# Fitting a nanobody to archaeal ribosomal protein uS19

An exposed strand edge poses an awkward chemical problem: its backbone offers hydrogen bonds, but a partner must also accommodate the side chains around it. On the archaeal small ribosomal subunit protein uS19, such a strand lay beside a helical patch, and the site mixed lysines and glutamates with aromatic rings. No binding was measured here; every structure and outcome was computed.

Target sequence: MMKDKVFKFRGKTMEELTKMTNEEFALLLNSRKRRSLLRLNRHDSKKILEKVDSGKSKLRTHSRTTVITPKLVGKTIEVYNGQKFIPVKITEEMLGYYLGEFSQTRRIASHKGIGVGATKSSKNQGKK

Starting nanobody: DVQLVESGGGLVQPGGSLRLSCAASGRTSDISLMGWFRQAPGKAREFVVAIGLFGGTYDAVSLEGRFTISRDNAKNTVYLQINSLRPEDTAVYYCASVLKGGPPSRIRNFEPDYWGQGTLVTVSS

In silico complex, binder last:
């Protein structure tokens, strides 16, 4: 809990945001995210949003392109990363992002093995 | 890698305003959150304000809204508008960034991946 910080999204407090419908929240997003959120024929995204609305406690999805809405804040959702489900605790700063952006570590794209050869910072090598 | 370059610091009178800029270069498409910290003489570095890609902002409660952040994603630049400057705002102001793809805690806790060199703001008393 970050008690020393005030979060707002497009000028709205979390109290205001949690009172919005998905249709209302979509108006605060860019066109791509708005269309993605409002697209009713996306089965996986629709399913996870419905599970959250119904109060289910075990939340899991393959839909990495589900837009994070205020209703998801405070939930933990297991999001598939191509190999396994990664638990993602949803917090307010994640609003407007896709779920899949948080379902992997920065280096783990596991296609690099343990991520040893392509570290994010080459300036650490050779200094010792 | 990401490079962050601050500008706009300087000497200002109480009640004045300053606009700081922080330009990012390098792997800028990997940046998700940018923001500002400051360190006053003899004090710990403290959070000021941050802004995400989609319009989420965080402000430190103690600064009572005098600090406004904006972001120009096309230029990979954030701006810090500081109004009604007071002597206690004298500090080195640091730009910082958080990359995409890390654990959510880095965004939530403002654990920057990269820091700028800092720009000094001095408010004369």
């Amino acid at each position: 809990m970050m008690k020393d910080k005030v979060f707002k999204f497009r000028g709205k407090t979390m109290e205001e945001l949690t009172k919005m419908t998905n249709e209302e929240f979509a108006l605060l997003l860019n066109s791509r995210k708005r269309r993605s959120l409002l697209r009713l024929n996306r089965h996986d995204s629709k399913k996870i949003l419905e599970k959250v609305d119904s109060g289910k406690s075990k939340l899991r999805t393959h839909s990495r392109t589900t837009v994070i809405t205020p209703k998801l804040v405070g939930k933990t959702i297991e999001v598939y990363n191509g190999q396994k489900f990664i638990p993602v605790k949803i917090t307010e700063e994640m609003l407007g992002y896709y779920l899949g952006e948080f379902s992997q570590t920065r280096r783990i794209a596991s296609h690099k093995g343990i991520g040893v050869g392509a570290t994010k910072s080459s300036k650490n090598q050779g200094k010792k | 890698d990401v490079q962050l370059v601050e500008s706009g610091g300087g000497l200002v009178q109480p009640g004045g305003s300053l606009r700081l800029s922080c330009a990012a270069s390098g792997r800028t498409s990997d940046i998700s959150l940018m923001g500002w910290f400051r360190q006053a003489p003899g004090k710990a570095r403290e959070f000021v304000v941050a802004i995400g890609l989609f319009g989420g902002t965080y402000d430190a409660v103690s600064l009572e809204g005098r600090f406004t952040i904006s972001r120009d994603n096309a230029k990979n630049t954030v701006y810090l508008q500081i109004n009604s400057l007071r002597p206690e705002d004298t500090a080195v102001y640091y730009c910082a960034s958080v990359l995409k793809g890390g654990p959510p805690s880095r965004i939530r806790n403002f654990e920057p991946d990269y820091w700028g060199q800092g720009t000094l703001v001095t408010v004369s008393s």

Numbering runs sequentially along each chain, without an antibody scheme. In the starting model, the binder's CDR2 and adjoining framework lay along target residues D4 to R10, while CDR3 reached toward target E93, M94 and F102.

Mutant 1. When G55Q was applied to the binder, predicted binding fell sharply. G55, in CDR2, had made a backbone-to-backbone hydrogen bond with target R10, and the mutant could not be placed with confidence. Glycine tolerates tight spaces and unusual backbone angles, and glutamine may have failed on either ground.

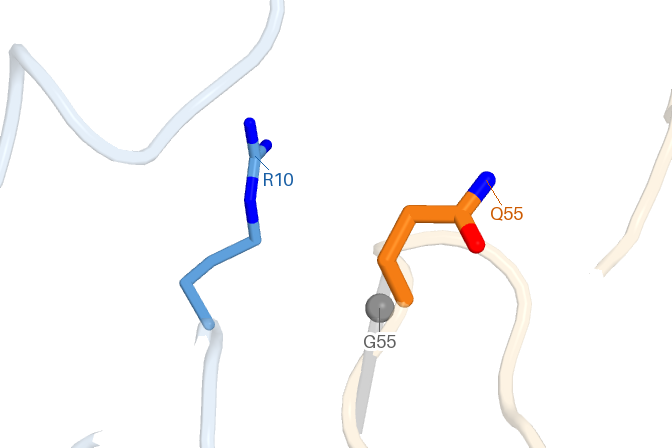
G55Q beside target R10, with the old side chain in gray, the new one in orange and the target in blue. Here and below, any dashes link polar atoms that lie close in one sampled model; the discussion ignores those that don't recur across predictions.

Mutant 2. The F54R/Y58M mutant was predicted to bind less strongly than the starting design. In CDR2, F54 had rested against target F9, G96 and Y97, while Y58 had lain against target K5, F7 and E93 and hydrogen-bonded to E93. No reliable pose emerged. A charge in a largely nonpolar spot or the loss of the tyrosine could have been responsible.

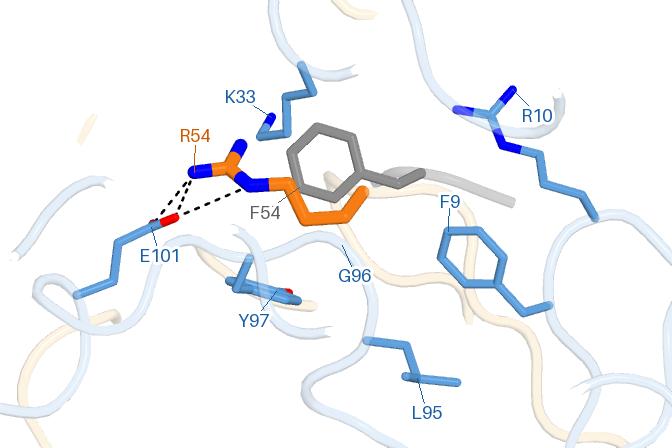
F54R among target F9, R10, K33, G96 and Y97.

Mutant 3. For F54I/F110L, the computed result was weaker binding. I54 kept target F9 and G96 and the backbone bond to target R10, but lost target Y97, perhaps because isoleucine is short and branched. L110, in CDR3, still met target K5. The pose moved and binder T57 gained a hydrogen bond to the backbone of target K8, but the starting design remained the best so far.

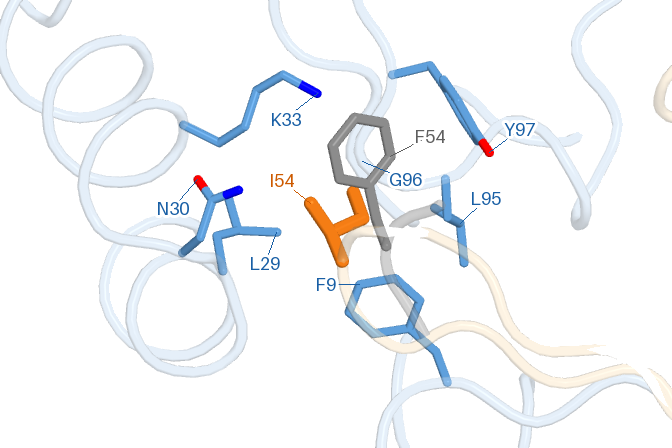
F54I with target F9, G96 and Y97.

Mutant 4. D113N brought a predicted loss of affinity. Neither the aspartate nor the asparagine at this CDR3 position touched the target consistently, although the pose shifted. The contacts did not explain the result.

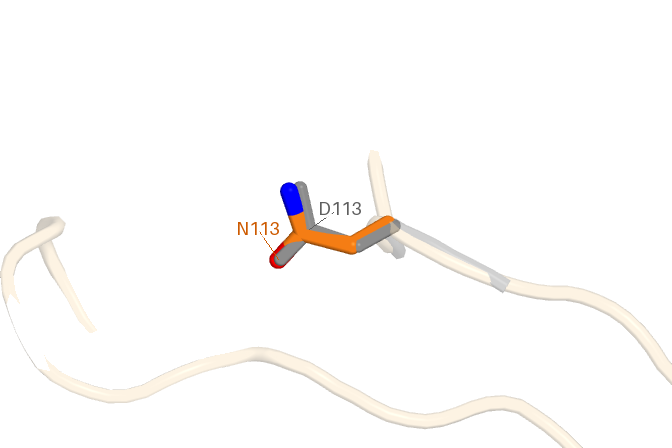
D113N, with the old binder laid onto the new pose and no target residue near enough to draw.

Mutant 5. Judged against the best design so far, G52W/T57S had a far looser predicted hold. In CDR2, G52 had only grazed target Y97, and T57 had paired its backbone with that of target K8. The mutant had no dependable pose. Tryptophan may have crowded the interface, and serine favors strands less than threonine does, but the two effects could not be separated.

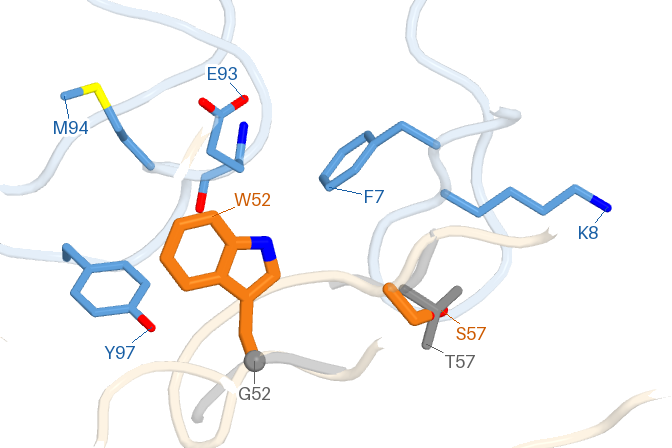
G52W/T57S laid onto the earlier pose, near target F7, K8, E93, M94 and Y97.

Mutant 6. Under F54W/G102S, expected affinity went down. The swaps enlarged the ring that had lain on target F9, G96 and Y97 and replaced a CDR3 glycine that had brushed target Q104. The resulting pose was too uncertain to read. An oversized ring and a stiffer loop were both possible causes.

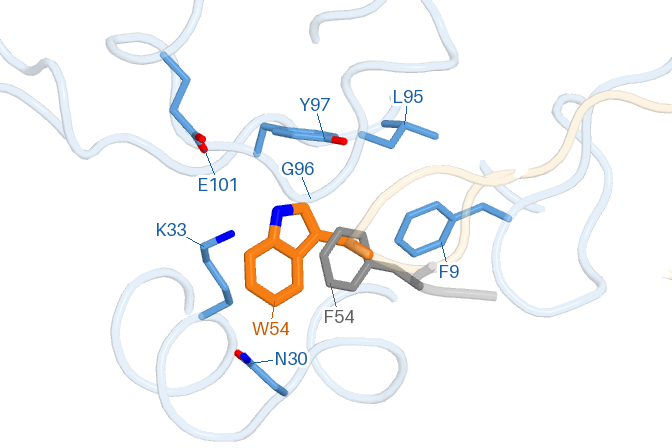
F54W with target F9, K33, G96 and Y97.

Mutant 7. When R108E was introduced into CDR3, modelled binding went down. R108 had leaned on target T91 and E93 and made a backbone hydrogen bond with E93, whereas E108 scarcely reached either residue. Repulsion between the new carboxylate and that of target E93 was a likely reason.

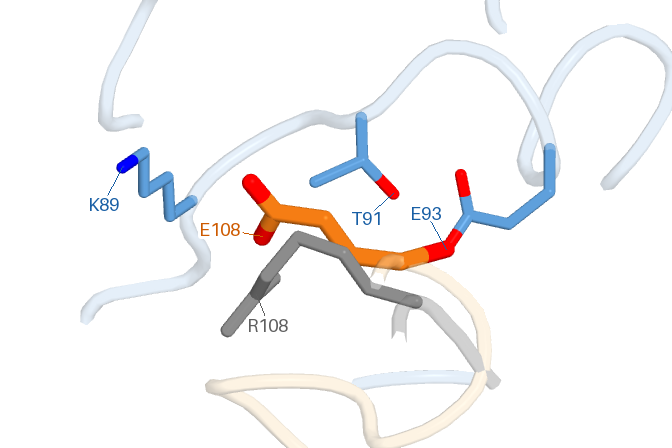
R108E beside target K89, T91 and E93.

Mutant 8. The F54M mutant was predicted to bind more strongly, and it became the best design so far. In a shifted pose, M54 preserved the phenylalanine's contacts with target F9, G96 and Y97 and its backbone bond to target R10. The unchanged partners left the gain unexplained, though a flexible, unbranched nonpolar chain may have fitted this surface more comfortably than a rigid ring.

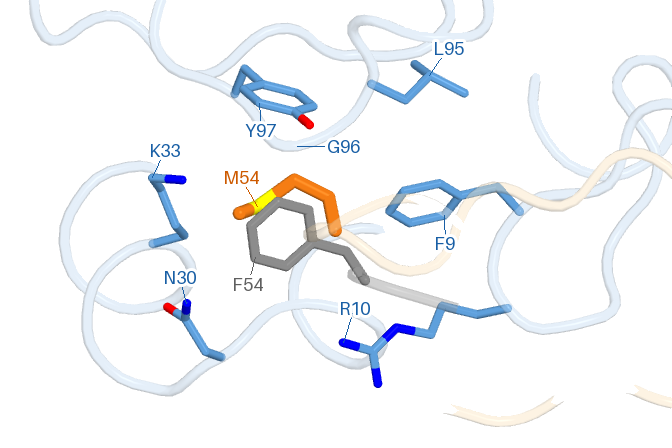
F54M among target F9, R10, G96 and Y97.

Mutant 9. For R27V/G101L, added to F54M, the computed result was tighter binding, and both swaps were carried forward. Position 27, in CDR1, had no lasting target contact before or after. In CDR3, G101 had also lacked one, but L101 settled against target Y97 and F102 as the pose adjusted. Covering these aromatic rings with leucine was a plausible source of the gain, although neither swap was tested alone.

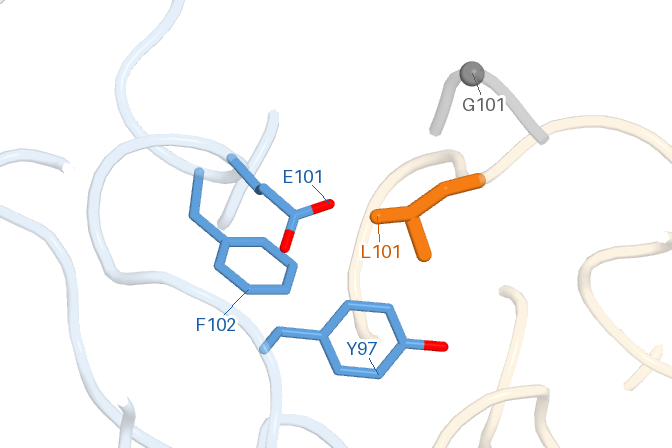
G101L with target Y97, E101 and F102, the old binder laid onto the new pose.

Mutant 10. T57L/P104R gave a predicted drop in affinity relative to the new best design. L57 kept the backbone pairing with target K8 but, having no hydroxyl, lost a further hydrogen bond to that backbone. In CDR3, P104 had nestled against target M94 and F102, whereas R104 found no stable partner. The pose moved, and a salt bridge that the best design made between binder R108 and target E93 disappeared. Any of these losses could have contributed.

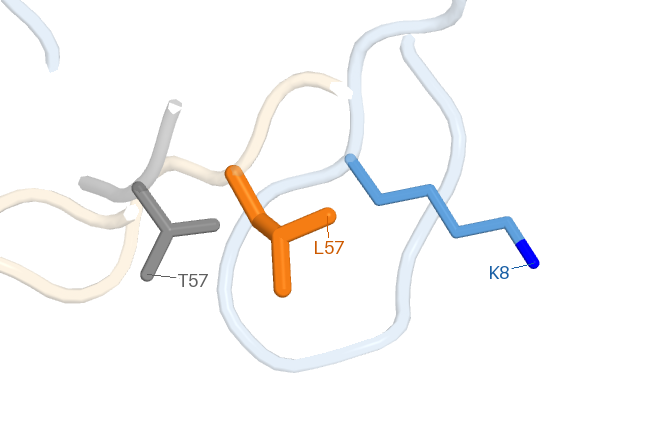
T57L beside target K8.

Mutant 11. Compared with the best design so far, Y58S/P104T had a looser modelled grip. Y58 had covered target K5, F7 and E93 and hydrogen-bonded to target E92 and E93; the small S58 only skimmed target K5 and V6. T104 gave up the proline's contacts with target M94 and F102. In the altered pose, binder R106, I107 and R108 picked up target E93, F7 and E92, respectively, which apparently did not compensate.

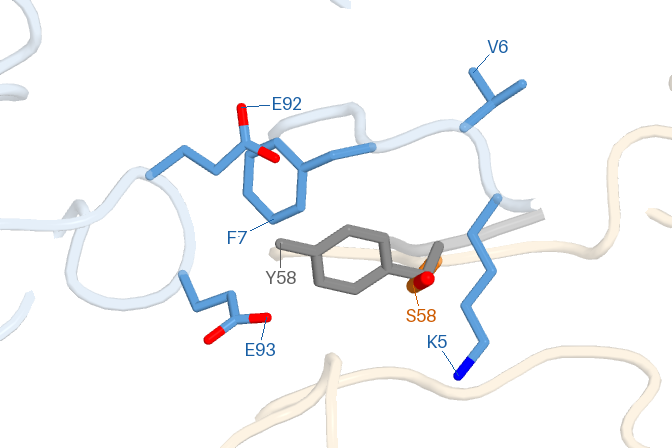
Y58S with target K5, V6, F7, E92 and E93.

Mutant 12. Under G55V, predicted affinity dropped steeply. No trustworthy pose remained in which to find the glycine's backbone bond to target R10. Nonpolar, branched valine thus fared like polar glutamine, which suggested a problem of space or backbone shape more than polarity.

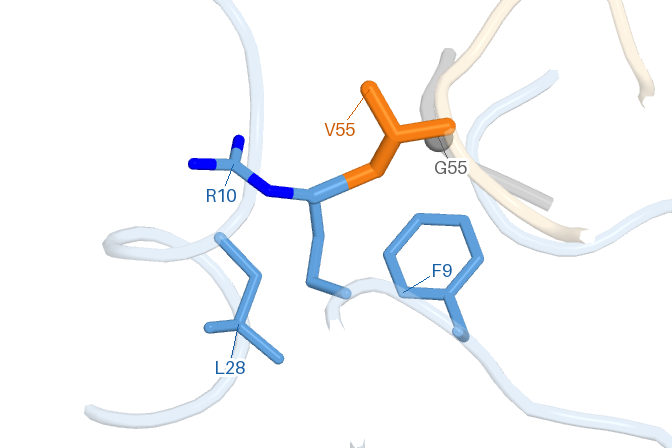
G55V near target F9, R10 and L28.

Mutant 13. When G55T/P104F was applied, expected binding fell far below that of the best design so far. The swaps altered both the backbone partner of target R10 and the proline on target M94 and F102, and the model could not settle on a pose. Earlier results suggested that losing G55 was enough, so little could be concluded about F104.

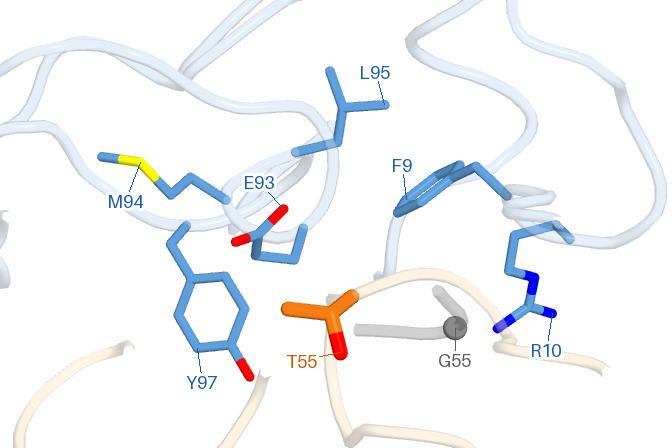
G55T laid onto the earlier pose, near target F9, R10 and Y97.

Mutant 14. The G52L mutant was expected to bind about as strongly as the best design so far, and it was not kept. G52 had no persistent contact in that design, while L52 reached target E93. The pose shifted, however, and binder M54 lost target F9. The gain and loss may have cancelled; in any case, position 52 had room for more than glycine.

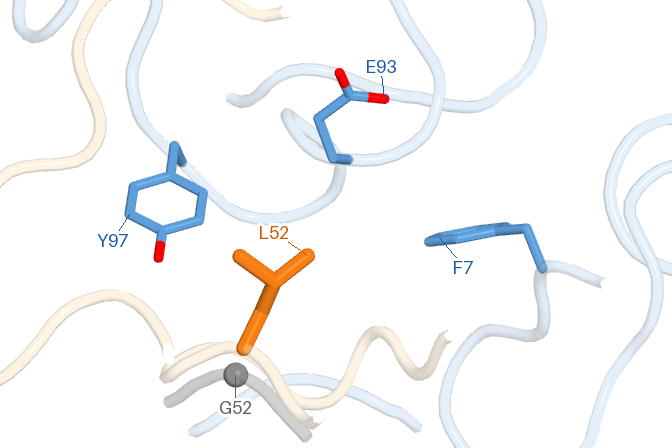
G52L with target F7, E93 and Y97.

Mutant 15. For Y58F/G102I, computed binding was essentially unaltered, and the swaps were set aside. F58 lost the hydrogen bonds to target E92 and E93, kept its packing on target F7 and E93, and exchanged target K5 for M2. I102 reached target F102 and Q104, where the glycine had no regular contact, while binder V61 slipped off target V6 in the new pose. Either the tyrosine hydroxyl mattered little or the isoleucine made up for it.

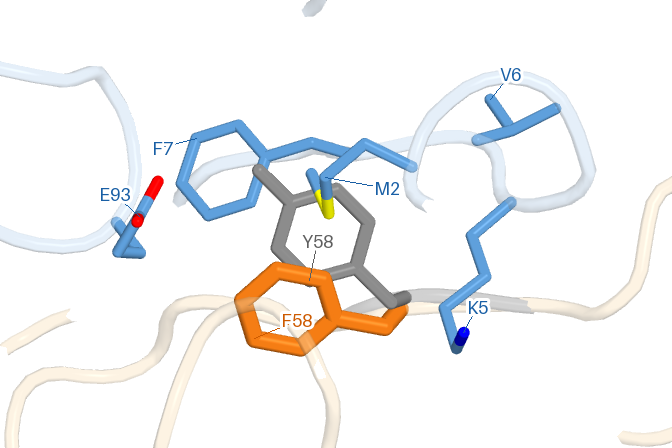
Y58F with target M2, K5, V6, F7 and E93, the old binder laid onto the new pose.

Mutant 16. G55A/S105T produced a large predicted loss of affinity. A55 touched target R10 but lacked the glycine's backbone bond, and T105, in CDR3, lost the serine's faint contact with target E93. As the pose changed, binder S32 gained a backbone hydrogen bond with target Y97 and binder K100 formed a salt bridge with target E101. However, binder L101 left target Y97, and the bridge from binder R108 to target E93 broke. Even a methyl group at position 55 seemed too much, though S105T may have contributed.

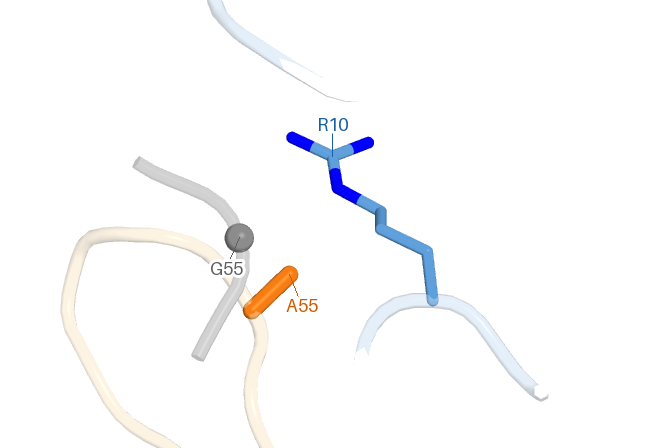
G55A beside target R10.

The best design overall was mutant 9, carrying R27V/F54M/G101L. It was predicted to bind far better than the starting nanobody, with an interface modelled at moderate confidence.

Final sequence: DVQLVESGGGLVQPGGSLRLSCAASGVTSDISLMGWFRQAPGKAREFVVAIGLMGGTYDAVSLEGRFTISRDNAKNTVYLQINSLRPEDTAVYYCASVLKLGPPSRIRNFEPDYWGQGTLVTVSS

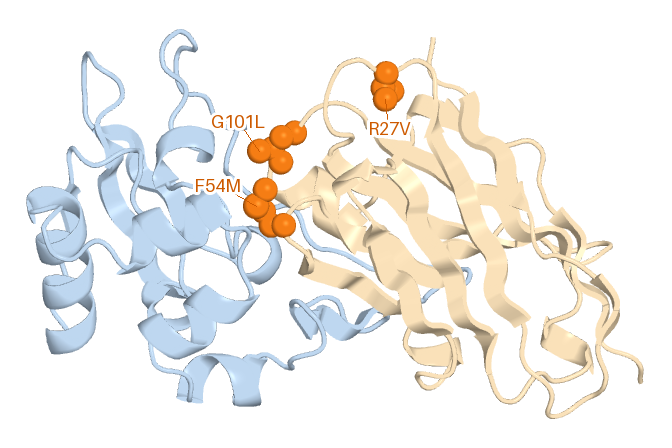
The final complex, with the target in pale blue, the binder in pale orange and the side chains that differ from the start as orange spheres.

The predictions favored a binder that paired its backbone with the target's strand edge, through G55, T57, D59 and V61 opposite target R10, K8, V6 and D4. Glycine at 55 was the clearest requirement, since every mutant that replaced it fared far worse. Threonine at 57 supplied an additional hydrogen bond.

Around this strand, the models favored nonpolar side chains of moderate size: methionine at 54 on target F9, G96 and Y97, leucine at 101 on target Y97 and F102, and proline at 104 on target M94 and F102. Position 58 appeared to need an aromatic ring against target F7 and E93, and position 108 suited an arginine able to pair with target E93. The evidence for binder positions 57, 58, 101 and 104 came only from paired swaps. The changes to avoid, by these predictions, were any side chain at 55, an acid at 108, asparagine at 113, and new contacts gained at the cost of the strand pairing.